Student: The target is RPABC1, a subunit shared by RNA polymerases I, II and III: MDDEAETYKLWRIRKTVLQMCHDRGYLVSQDELDQSLEQFKGVFGDKPSEGKPARSQLIVMVAHNDDPTDTLIVQFPDNPKIGVDPIKGFFKKMQGDAKNARIPHSILVVQIGLTPAARELIGELQNKKFSFEVFLESELLINITEHHLVPKHVILTPEEKQELLNR

The starting nanobody is: QVQLQESGGGLVQAGGSLRLSCAASGYTGSAVLNGWYRQAPGKEREFVAAIDSADKTAYADSVKGRFTISRDNAKNTVYLQMNSLKPEDTAVYYCAALYPRGDPGWYWGQGTQVTVSS

Here is the predicted structure of the unmutated complex.
Amino acid sequence: MDDEAETYKLWRIRKTVLQMCHDRGYLVSQDELDQSLEQFKGVFGDKPSEGKPARSQLIVMVAHNDDPTDTLIVQFPDNPKIGVDPIKGFFKKMQGDAKNARIPHSILVVQIGLTPAARELIGELQNKKFSFEVFLESELLINITEHHLVPKHVILTPEEKQELLNR
Amino acid sequence: QVQLQESGGGLVQAGGSLRLSCAASGYTGSAVLNGWYRQAPGKEREFVAAIDSADKTAYADSVKGRFTISRDNAKNTVYLQMNSLKPEDTAVYYCAALYPRGDPGWYWGQGTQVTVSS
């Protein structure tokens, strides 16, 4: 996949993630919800083959509108398949220190998947205090074709609606 | 490095007021969330107030109507105005910030003591 296609894919995945966070009641700025492809390129770059962006730079951190202590982090690991050590690192970031706030919810967006050991570890880390979700990036792609499909149940922002109408 | 420094704590008579400040340095962007937490002796640290990047606020029930969180982005400073203070408000108050870039995560100040005498 060339840099142009990969950049478009990463932008769409991150946009879907931001919309998902918003739909779950997390505060996502209107600027991030409405971020255009050109704005994405300006912030993150357009040469992922050169690490611009690296997936790890796409991180999302948000607080819930109703309870700011309910925070969610979304991480995009650079490794295509995720083993145990990266999972331990991600969980450590969620825990905080002994007297500081922790991040109770984590989402990983993975390219290929998890090793069996990593999947088992995530299952052990689940509890009432921590939520740890995994999505394949393919699950987060909304296949909006280049000829103007409009999903029935997607609420477009004014800018997205205007972009669709201007086709 | 990101550093948060609280100030404005002290001894105050019940019914009085204090204004805490939290100055941030070492970070060039905006926090996703700024907050105040407090810890009384022998108790767990508890949430007091928070303000997000859209200036939406939340408060613990025990402080609603008495405490107000605010932010001055030009000064990289977050405030906690504490009115109608009660002896139960006696605690070390910690400011906190959630930063999205650099080394993302929660950052904490060292804490400032607030003591409310009867």
């Amino acid at each position: 996949m060339d840099d142009e296609a990969e950049t478009y894919k990463l932008w769409r995945i991150r946009k879907t993630v931001l919309q998902m966070c918003h739909d779950r009641g997390y505060l996502v700025s209107q600027d991030e919800l409405d971020q255009s492809l050109e704005q994405f390129k300006g912030v993150f770059g357009d040469k992922p083959s050169e690490g611009k962006p690296a997936r790890s730079q796409l991180i999302v951190m948000v607080a819930h509108n109703d309870d700011p202590t309910d925070t969610l982090i979304v991480q995009f690991p650079d490794n295509p398949k995720i083993g145990v050590d990266p999972i331990k690192g991600f969980f450590k970031k969620m825990q905080g220190d002994a007297k500081n706030a922790r991040i109770p919810h984590s989402i990983l967006v993975v390219q290929i998947g998890l090793t069996p050991a990593a999947r088992e570890l995530i299952g052990e880390l689940q509890n009432k205090k921590f939520s740890f979700e995994v999505f394949l990036e393919s699950e987060l792609l909304i296949n909006i074709t280049e000829h103007h499909l409009v999903p029935k149940h997607v609420i477009l922002t004014p800018e997205e609606k205007q972009e669709l109408l201007n086709r | 490095q990101v550093q948060l420094q609280e100030s404005g704590g002290g001894l105050v008579q019940a019914g009085g007021s204090l204004r805490l400040s939290c100055a941030a340095s070492g970070y060039t962007g905006s926090a996703v969330l700024n907050g105040w937490y407090r810890q009384a002796p022998g108790k767990e640290r508890e949430f007091v107030a928070a303000i997000d990047s859209a200036d939406k606020t939340a408060y613990a029930d025990s402080v609603k109507g008495r405490f107000t969180i605010s932010r001055d982005n030009a000064k990289n400073t977050v405030y906690l105005q504490m009115n109608s203070l009660k002896p139960e408000d006696t605690a070390v108050y910690y400011c906190a910030a959630l930063y999205p870039r650099g080394d993302p995560g929660w950052y904490w100040g060292q804490g400032t003591q607030v003591t409310v005498s009867s």

How does it sit?

Tutor: Numbering runs sequentially along each chain, without an antibody scheme. In CDR1, Val32 rests on target strand residues Met61 and Val62, and Leu33 on target Pro68. CDR2 meets target Leu27, Asn65 and Pro68, while CDR3 covers target Ile59, Met61, Thr71 and Ala101. Framework residues add contacts at target Thr69, Lys99 and Ala101. All structures and changes in binding here are computed predictions, not measurements.

Student: What does a step combining Leu33Phe, Ala50Gly and Trp106Ala do?

Tutor: It is predicted to weaken binding greatly. Leu33 and, marginally, Ala50 touch target Pro68, and Trp106 lies on target Ala101. The variant has no reliable placement, and we cannot say which swap is responsible.

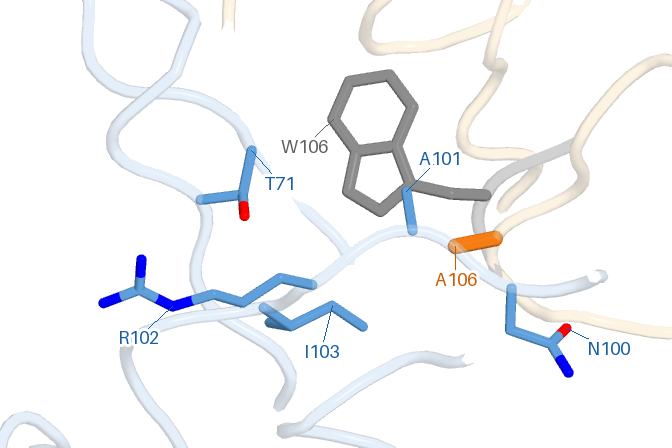
Trp106Ala beside target Asn100, Ala101 and Arg102, with the old side chain gray, the new one orange and target residues blue. Only one of the repeated predictions is pictured each time, with dashes for its possible hydrogen bonds; some don't hold up in repeat predictions, and the text doesn't count them.

Student: And Leu33Tyr alone?

Tutor: The predicted effect is strongly negative. Leucine's contact with target Pro68 gives way to an uncertain pose, suggesting too little room for an aromatic ring. The starting design remains the incumbent, our best so far.

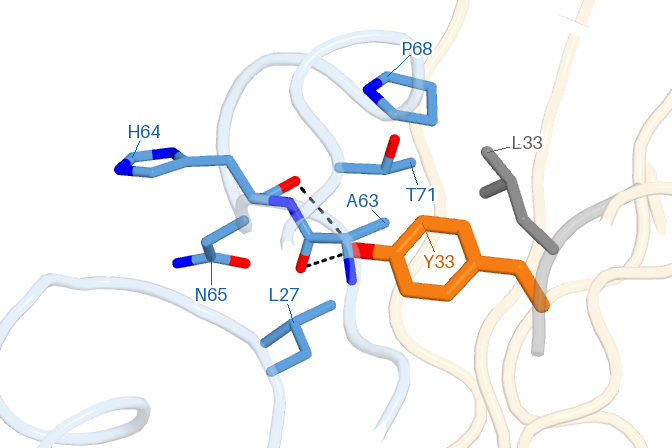
Leu33Tyr with target Ala63, Pro68 and Thr71.

Student: How about Leu33Val with Asp103Ser and Pro104Trp in CDR3?

Tutor: Predicted binding is greatly improved, and all three carry forward. Valine keeps the contact with target Pro68, and position 103 has no lasting contact either way. Where proline meets only target Ile59, Trp104 also reaches target Met61, Ile73, Gln75, Lys93 and Ile103, and its backbone hydrogen-bonds to that lysine. A broad ring on a largely hydrophobic patch is a plausible cause, though the swaps are not separated.

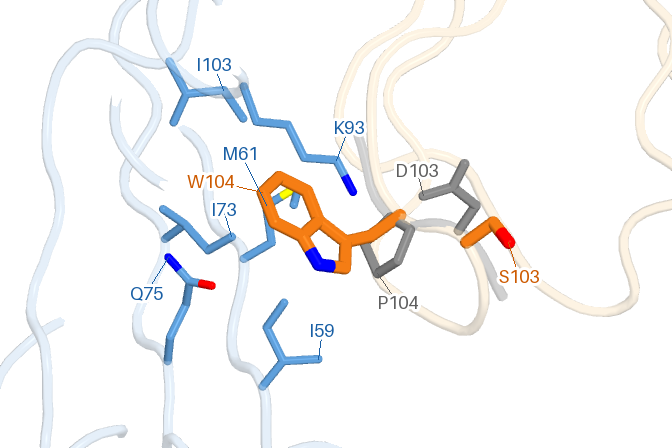
Pro104Trp and Asp103Ser, with target Ile59, Met61, Ile73 and Lys93.

Student: What comes of Asp52Glu, Lys56Ile and Tyr99Asp?

Tutor: That variant is far inferior by the score. In the incumbent, Asp52 contacts target Pro68, Lys56 lies along target Asn65 and Asp66, and Tyr99 grazes target Met61. No dependable pose remains. Removing a lysine beside an acidic loop might contribute, but the blame cannot be divided.

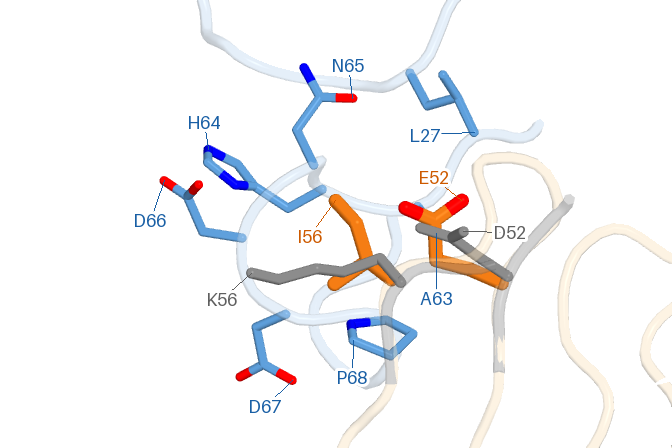
Lys56Ile and Asp52Glu, overlaid on the earlier pose near target Asn65, Asp66 and Pro68.

Student: Suppose we combine Val33Pro, Asp52Asn and Ala54Phe.

Tutor: This is expected to hurt badly. Val33 and Asp52 sit against target Pro68, and Ala54 against target Leu27, whereas the variant cannot be placed with confidence. Proline may strain the backbone, or phenylalanine may crowd the leucine.

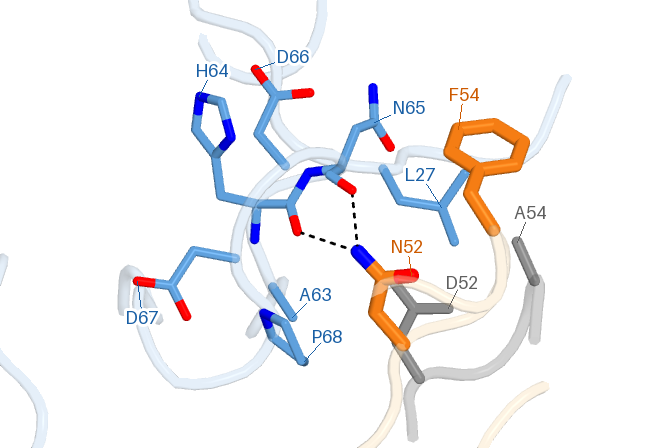
Asp52Asn and Ala54Phe near target Leu27, Asn65 and Pro68.

Student: What about Pro100Glu in CDR3?

Tutor: Predicted binding is sharply reduced. Glutamate touches target Met61 as proline does, but brings a negative charge close to target Glu32. Repulsion is a likely cost, perhaps along with losing proline's stiffening of the loop.

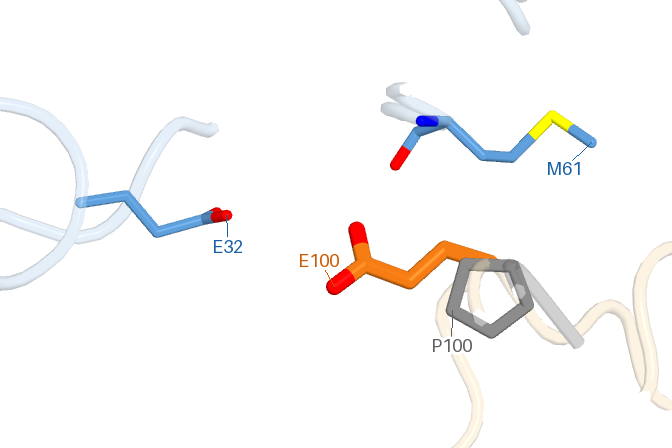
Pro100Glu with target Glu32 and Met61.

Student: And Ser53Arg in CDR2?

Tutor: The predicted effect is positive, so it joins the incumbent. Both side chains only brush target Leu27, and binder Arg45 loses a contact with target Ala98, so the contacts do not explain the gain. Positive charge may suit the acidic residues nearby.

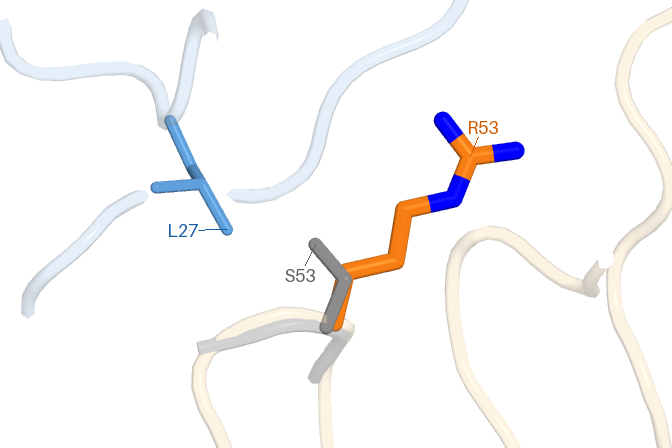
Ser53Arg beside target Leu27.

Student: Next door, what does Asp52His do?

Tutor: It is predicted to strengthen binding and is kept. Aspartate meets only target Pro68. Histidine adds target Leu27, Ala63 and Asn65, with a hydrogen bond to the Asn65 backbone, although binder Trp104 slips off target Gln75. The ring probably fills this niche better while removing a negative charge near target Asp66 and Asp67.

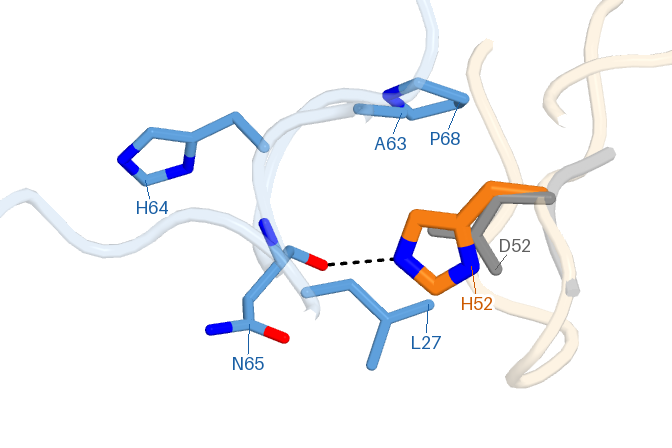
Asp52His among target Leu27, Ala63, Asn65 and Pro68.

Student: How does Trp106Glu in CDR3 fare?

Tutor: It is much inferior by the score. Tryptophan lies on target Ala101 and hydrogen-bonds to the backbone of target Arg102. Glutamate still touches that alanine and bonds to its backbone instead. New hydrogen bonds appear elsewhere, but binder Leu98 leaves target Ile103 and Pro100 leaves target Met61. The large ring may support the surrounding packing.

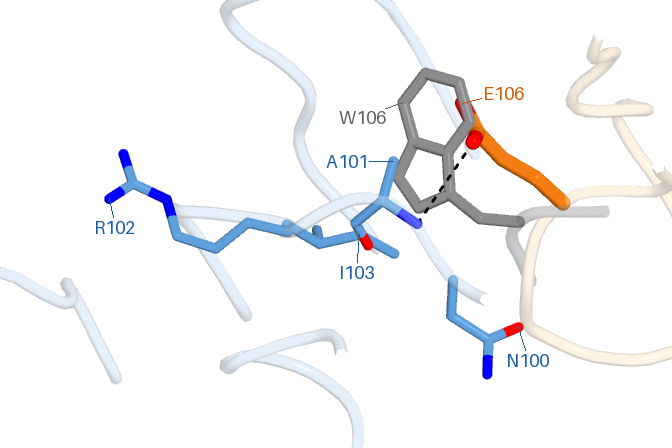
Trp106Glu with target Ala101, Arg102 and Ile103.

Student: What if Ala50Gly, Arg53Lys and Pro100Arg come together?

Tutor: They are expected to hurt considerably. Ala50 rests on target Pro68, Arg53 skims target Leu27 and Pro100 sits on target Met61, but the variant finds no convincing pose. Gaining a glycine and losing a proline could both loosen the binder, though neither is isolated here.

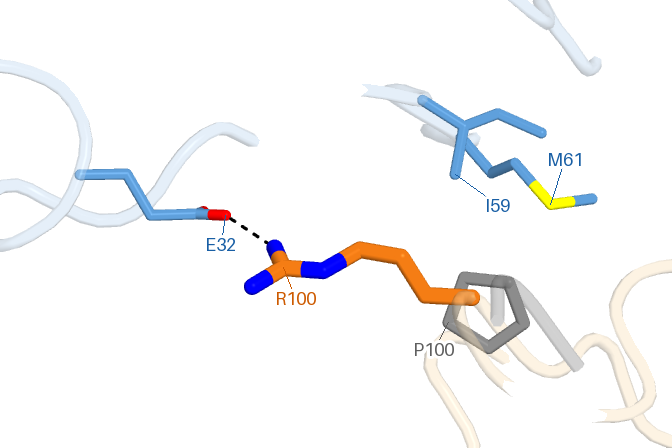
Pro100Arg near target Glu32, Ile59 and Met61.

Student: And Ile51Leu in CDR2?

Tutor: Predicted binding is heavily reduced. Isoleucine hardly reaches target Pro68, and leucine makes no steady contact. Yet His52 loses its hydrogen bond to target Asn65, Lys56 shifts from target Asp66 to Asn65, and Pro100 leaves target Met61. Ile51 probably holds the loop in shape for its neighbors.

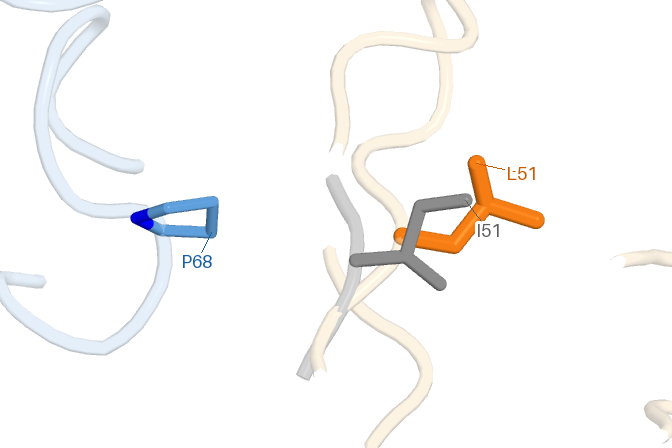
Ile51Leu near target Pro68.

Student: What does Arg53Lys do by itself?

Tutor: Predicted binding is essentially unchanged, and arginine stays. Either residue just grazes target Leu27. That fits the idea that positive charge matters here, and suggests the previous three-swap loss arises mainly at positions 50 or 100.

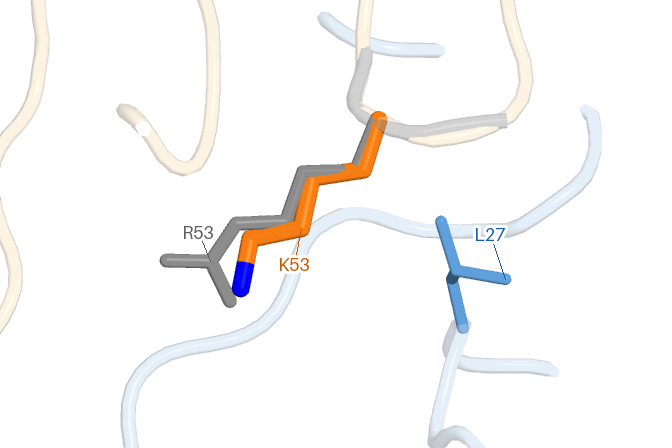
Arg53Lys beside target Leu27.

Student: How about Leu98Ser in CDR3?

Tutor: The predicted effect is very negative. Leucine spans target Met61, Thr71 and Ile103, while serine retains only Met61. Binder Trp104 shifts toward target Phe90 and Met94, giving up Met61 and its backbone bond to target Lys93. A small polar residue seems to leave this hydrophobic center underfilled.

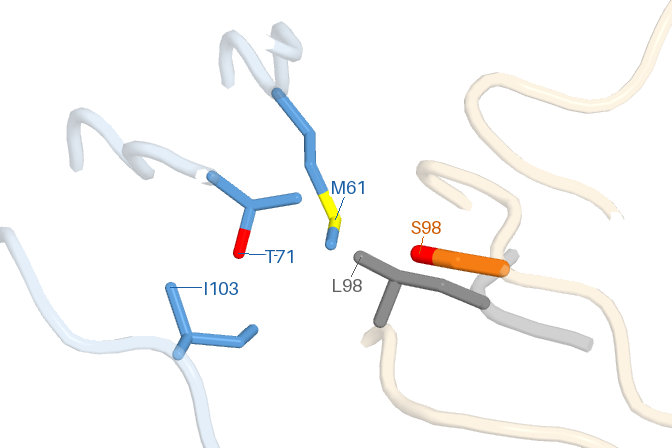
Leu98Ser with target Met61, Thr71 and Ile103.

Student: And Ala54Val in CDR2?

Tutor: It is predicted to weaken binding substantially. Both residues contact target Leu27, but with valine, binder His52 no longer packs against target Asn65. The branched side chain may nudge the loop aside, although this is a small visible change for so large a loss.

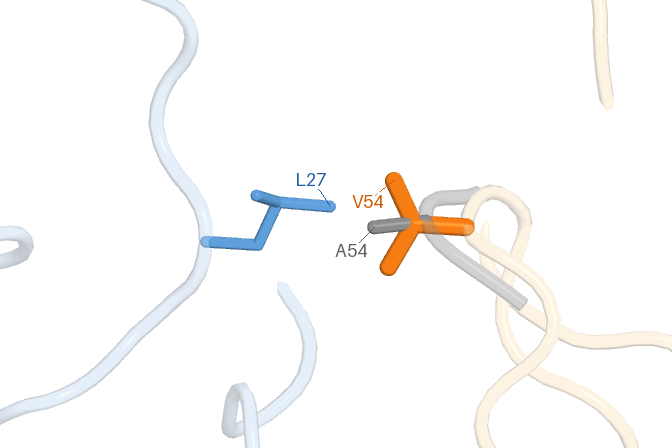
Ala54Val against target Leu27.

Student: What happens with Arg101Glu in CDR3?

Tutor: It is inferior by the score. Arginine hydrogen-bonds to the backbones of target Gln57 and Ile59, despite lying near the like charge of target Arg14. Glutamate removes that repulsion but holds no steady contact. The lost bonds or the new negative charge could be responsible.

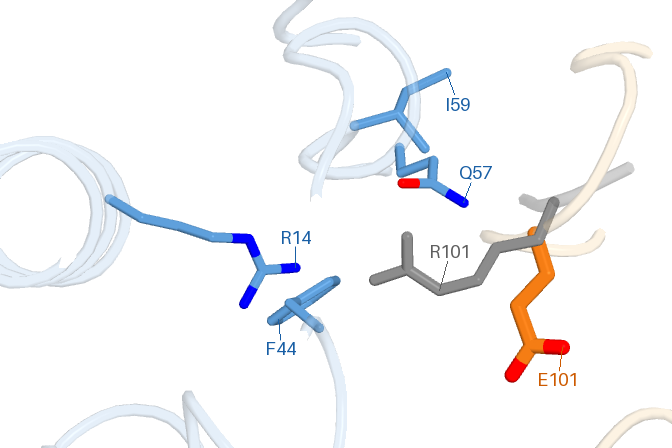
Arg101Glu near target Arg14, Gln57 and Ile59.

Student: What about Thr57Leu in CDR2?

Tutor: This is expected to hurt a great deal. Threonine has marginal contact with target Pro68, and leucine has none that persists. His52 loses Pro68 and its bond to target Asn65, while Lys56 loses target Asp66. As at position 51, the cost seems to come through the loop's shape.

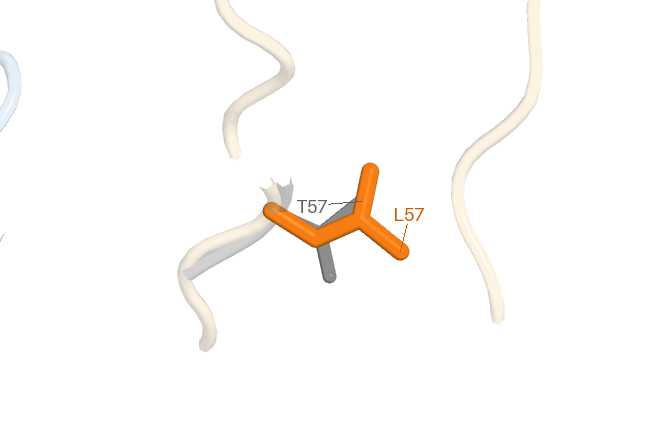
Thr57Leu, with the old binder overlaid on the new pose and no target residue close enough to draw.

Student: And Arg101Leu?

Tutor: The predicted effect is about neutral, so the incumbent stands. Leucine only brushes target Ile59, shedding both arginine's hydrogen bonds and its proximity to target Arg14, while binder Trp104 gains a hydrogen bond to target Gln75. These changes may cancel. Since leucine also lacks arginine's bonds, their loss alone probably does not explain the glutamate result.

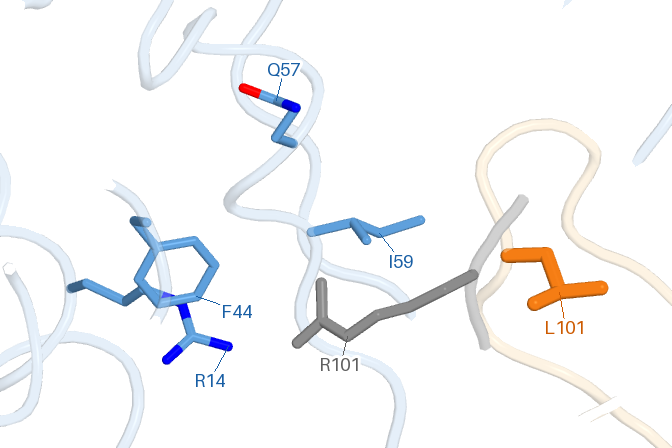
Arg101Leu near target Arg14, Gln57 and Ile59.

Student: How does Ala58Phe in CDR2 turn out?

Tutor: Predicted binding is greatly reduced. Alanine meets target Pro68, and phenylalanine adds target Asn65 and Asp66; binder Arg53 even gains a salt bridge to target Glu32. However, Val33 leaves Pro68, Phe47 leaves target Thr69, and His52 loses its bond to Asn65. The ring appears to win its contacts by displacing more useful ones.

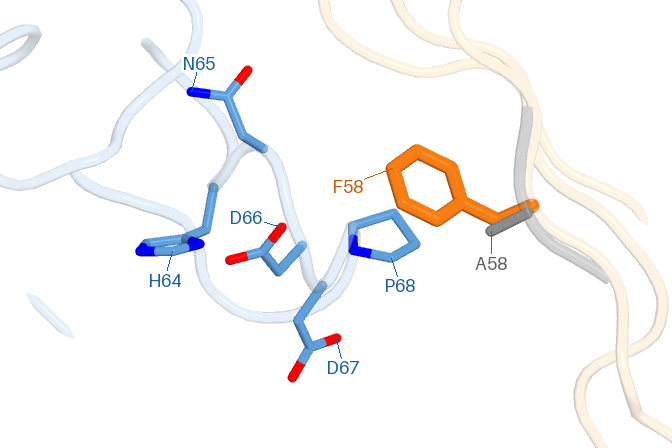
Ala58Phe, with the old binder overlaid on the new pose, near target Asn65, Asp66 and Pro68.

Student: Which design is best overall?

Tutor: The one carrying Leu33Val, Asp52His, Ser53Arg, Asp103Ser and Pro104Trp. It is far superior to the start by the score, and its interface is modelled with confidence: QVQLQESGGGLVQAGGSLRLSCAASGYTGSAVVNGWYRQAPGKEREFVAAIHRADKTAYADSVKGRFTISRDNAKNTVYLQMNSLKPEDTAVYYCAALYPRGSWGWYWGQGTQVTVSS

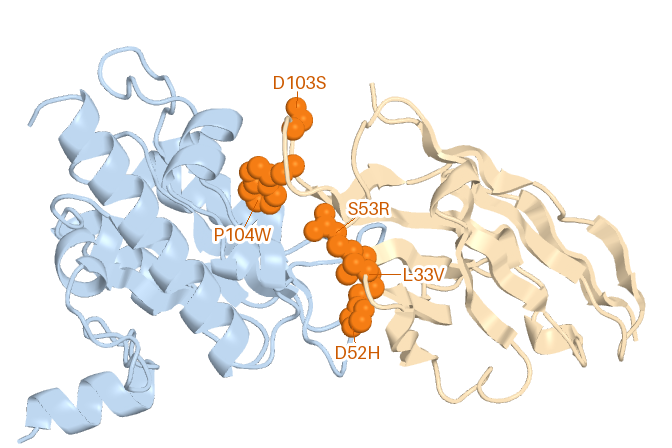
The final complex, target pale blue and binder pale orange, with side chains that differ from the start as orange spheres.

Student: So what does this target want from a binder?

Tutor: The predictions favor hydrophobic coverage of the surface around target Ile59, Met61, Ile73 and Ile103. The binder supplies leucine at 98, proline at 100 and tryptophan at 104, though that last swap is only seen with companions. Trp106 adds a large ring over target Ala101.

Around target Leu27, Asn65 and Pro68, they favor a close fit: histidine at binder position 52 to pack and hydrogen-bond, a modest aliphatic residue at 33, and alanines at 54 and 58. Ile51 and Thr57 are worth preserving despite their scant contact. Position 53 suits arginine or lysine, and 101 tolerates arginine or leucine.

They disfavor aromatic rings at 33 and 58, extra bulk at 54, a small polar residue at 98, and glutamate at 100, 101 or 106. A new contact should be weighed against whatever its neighbors lose.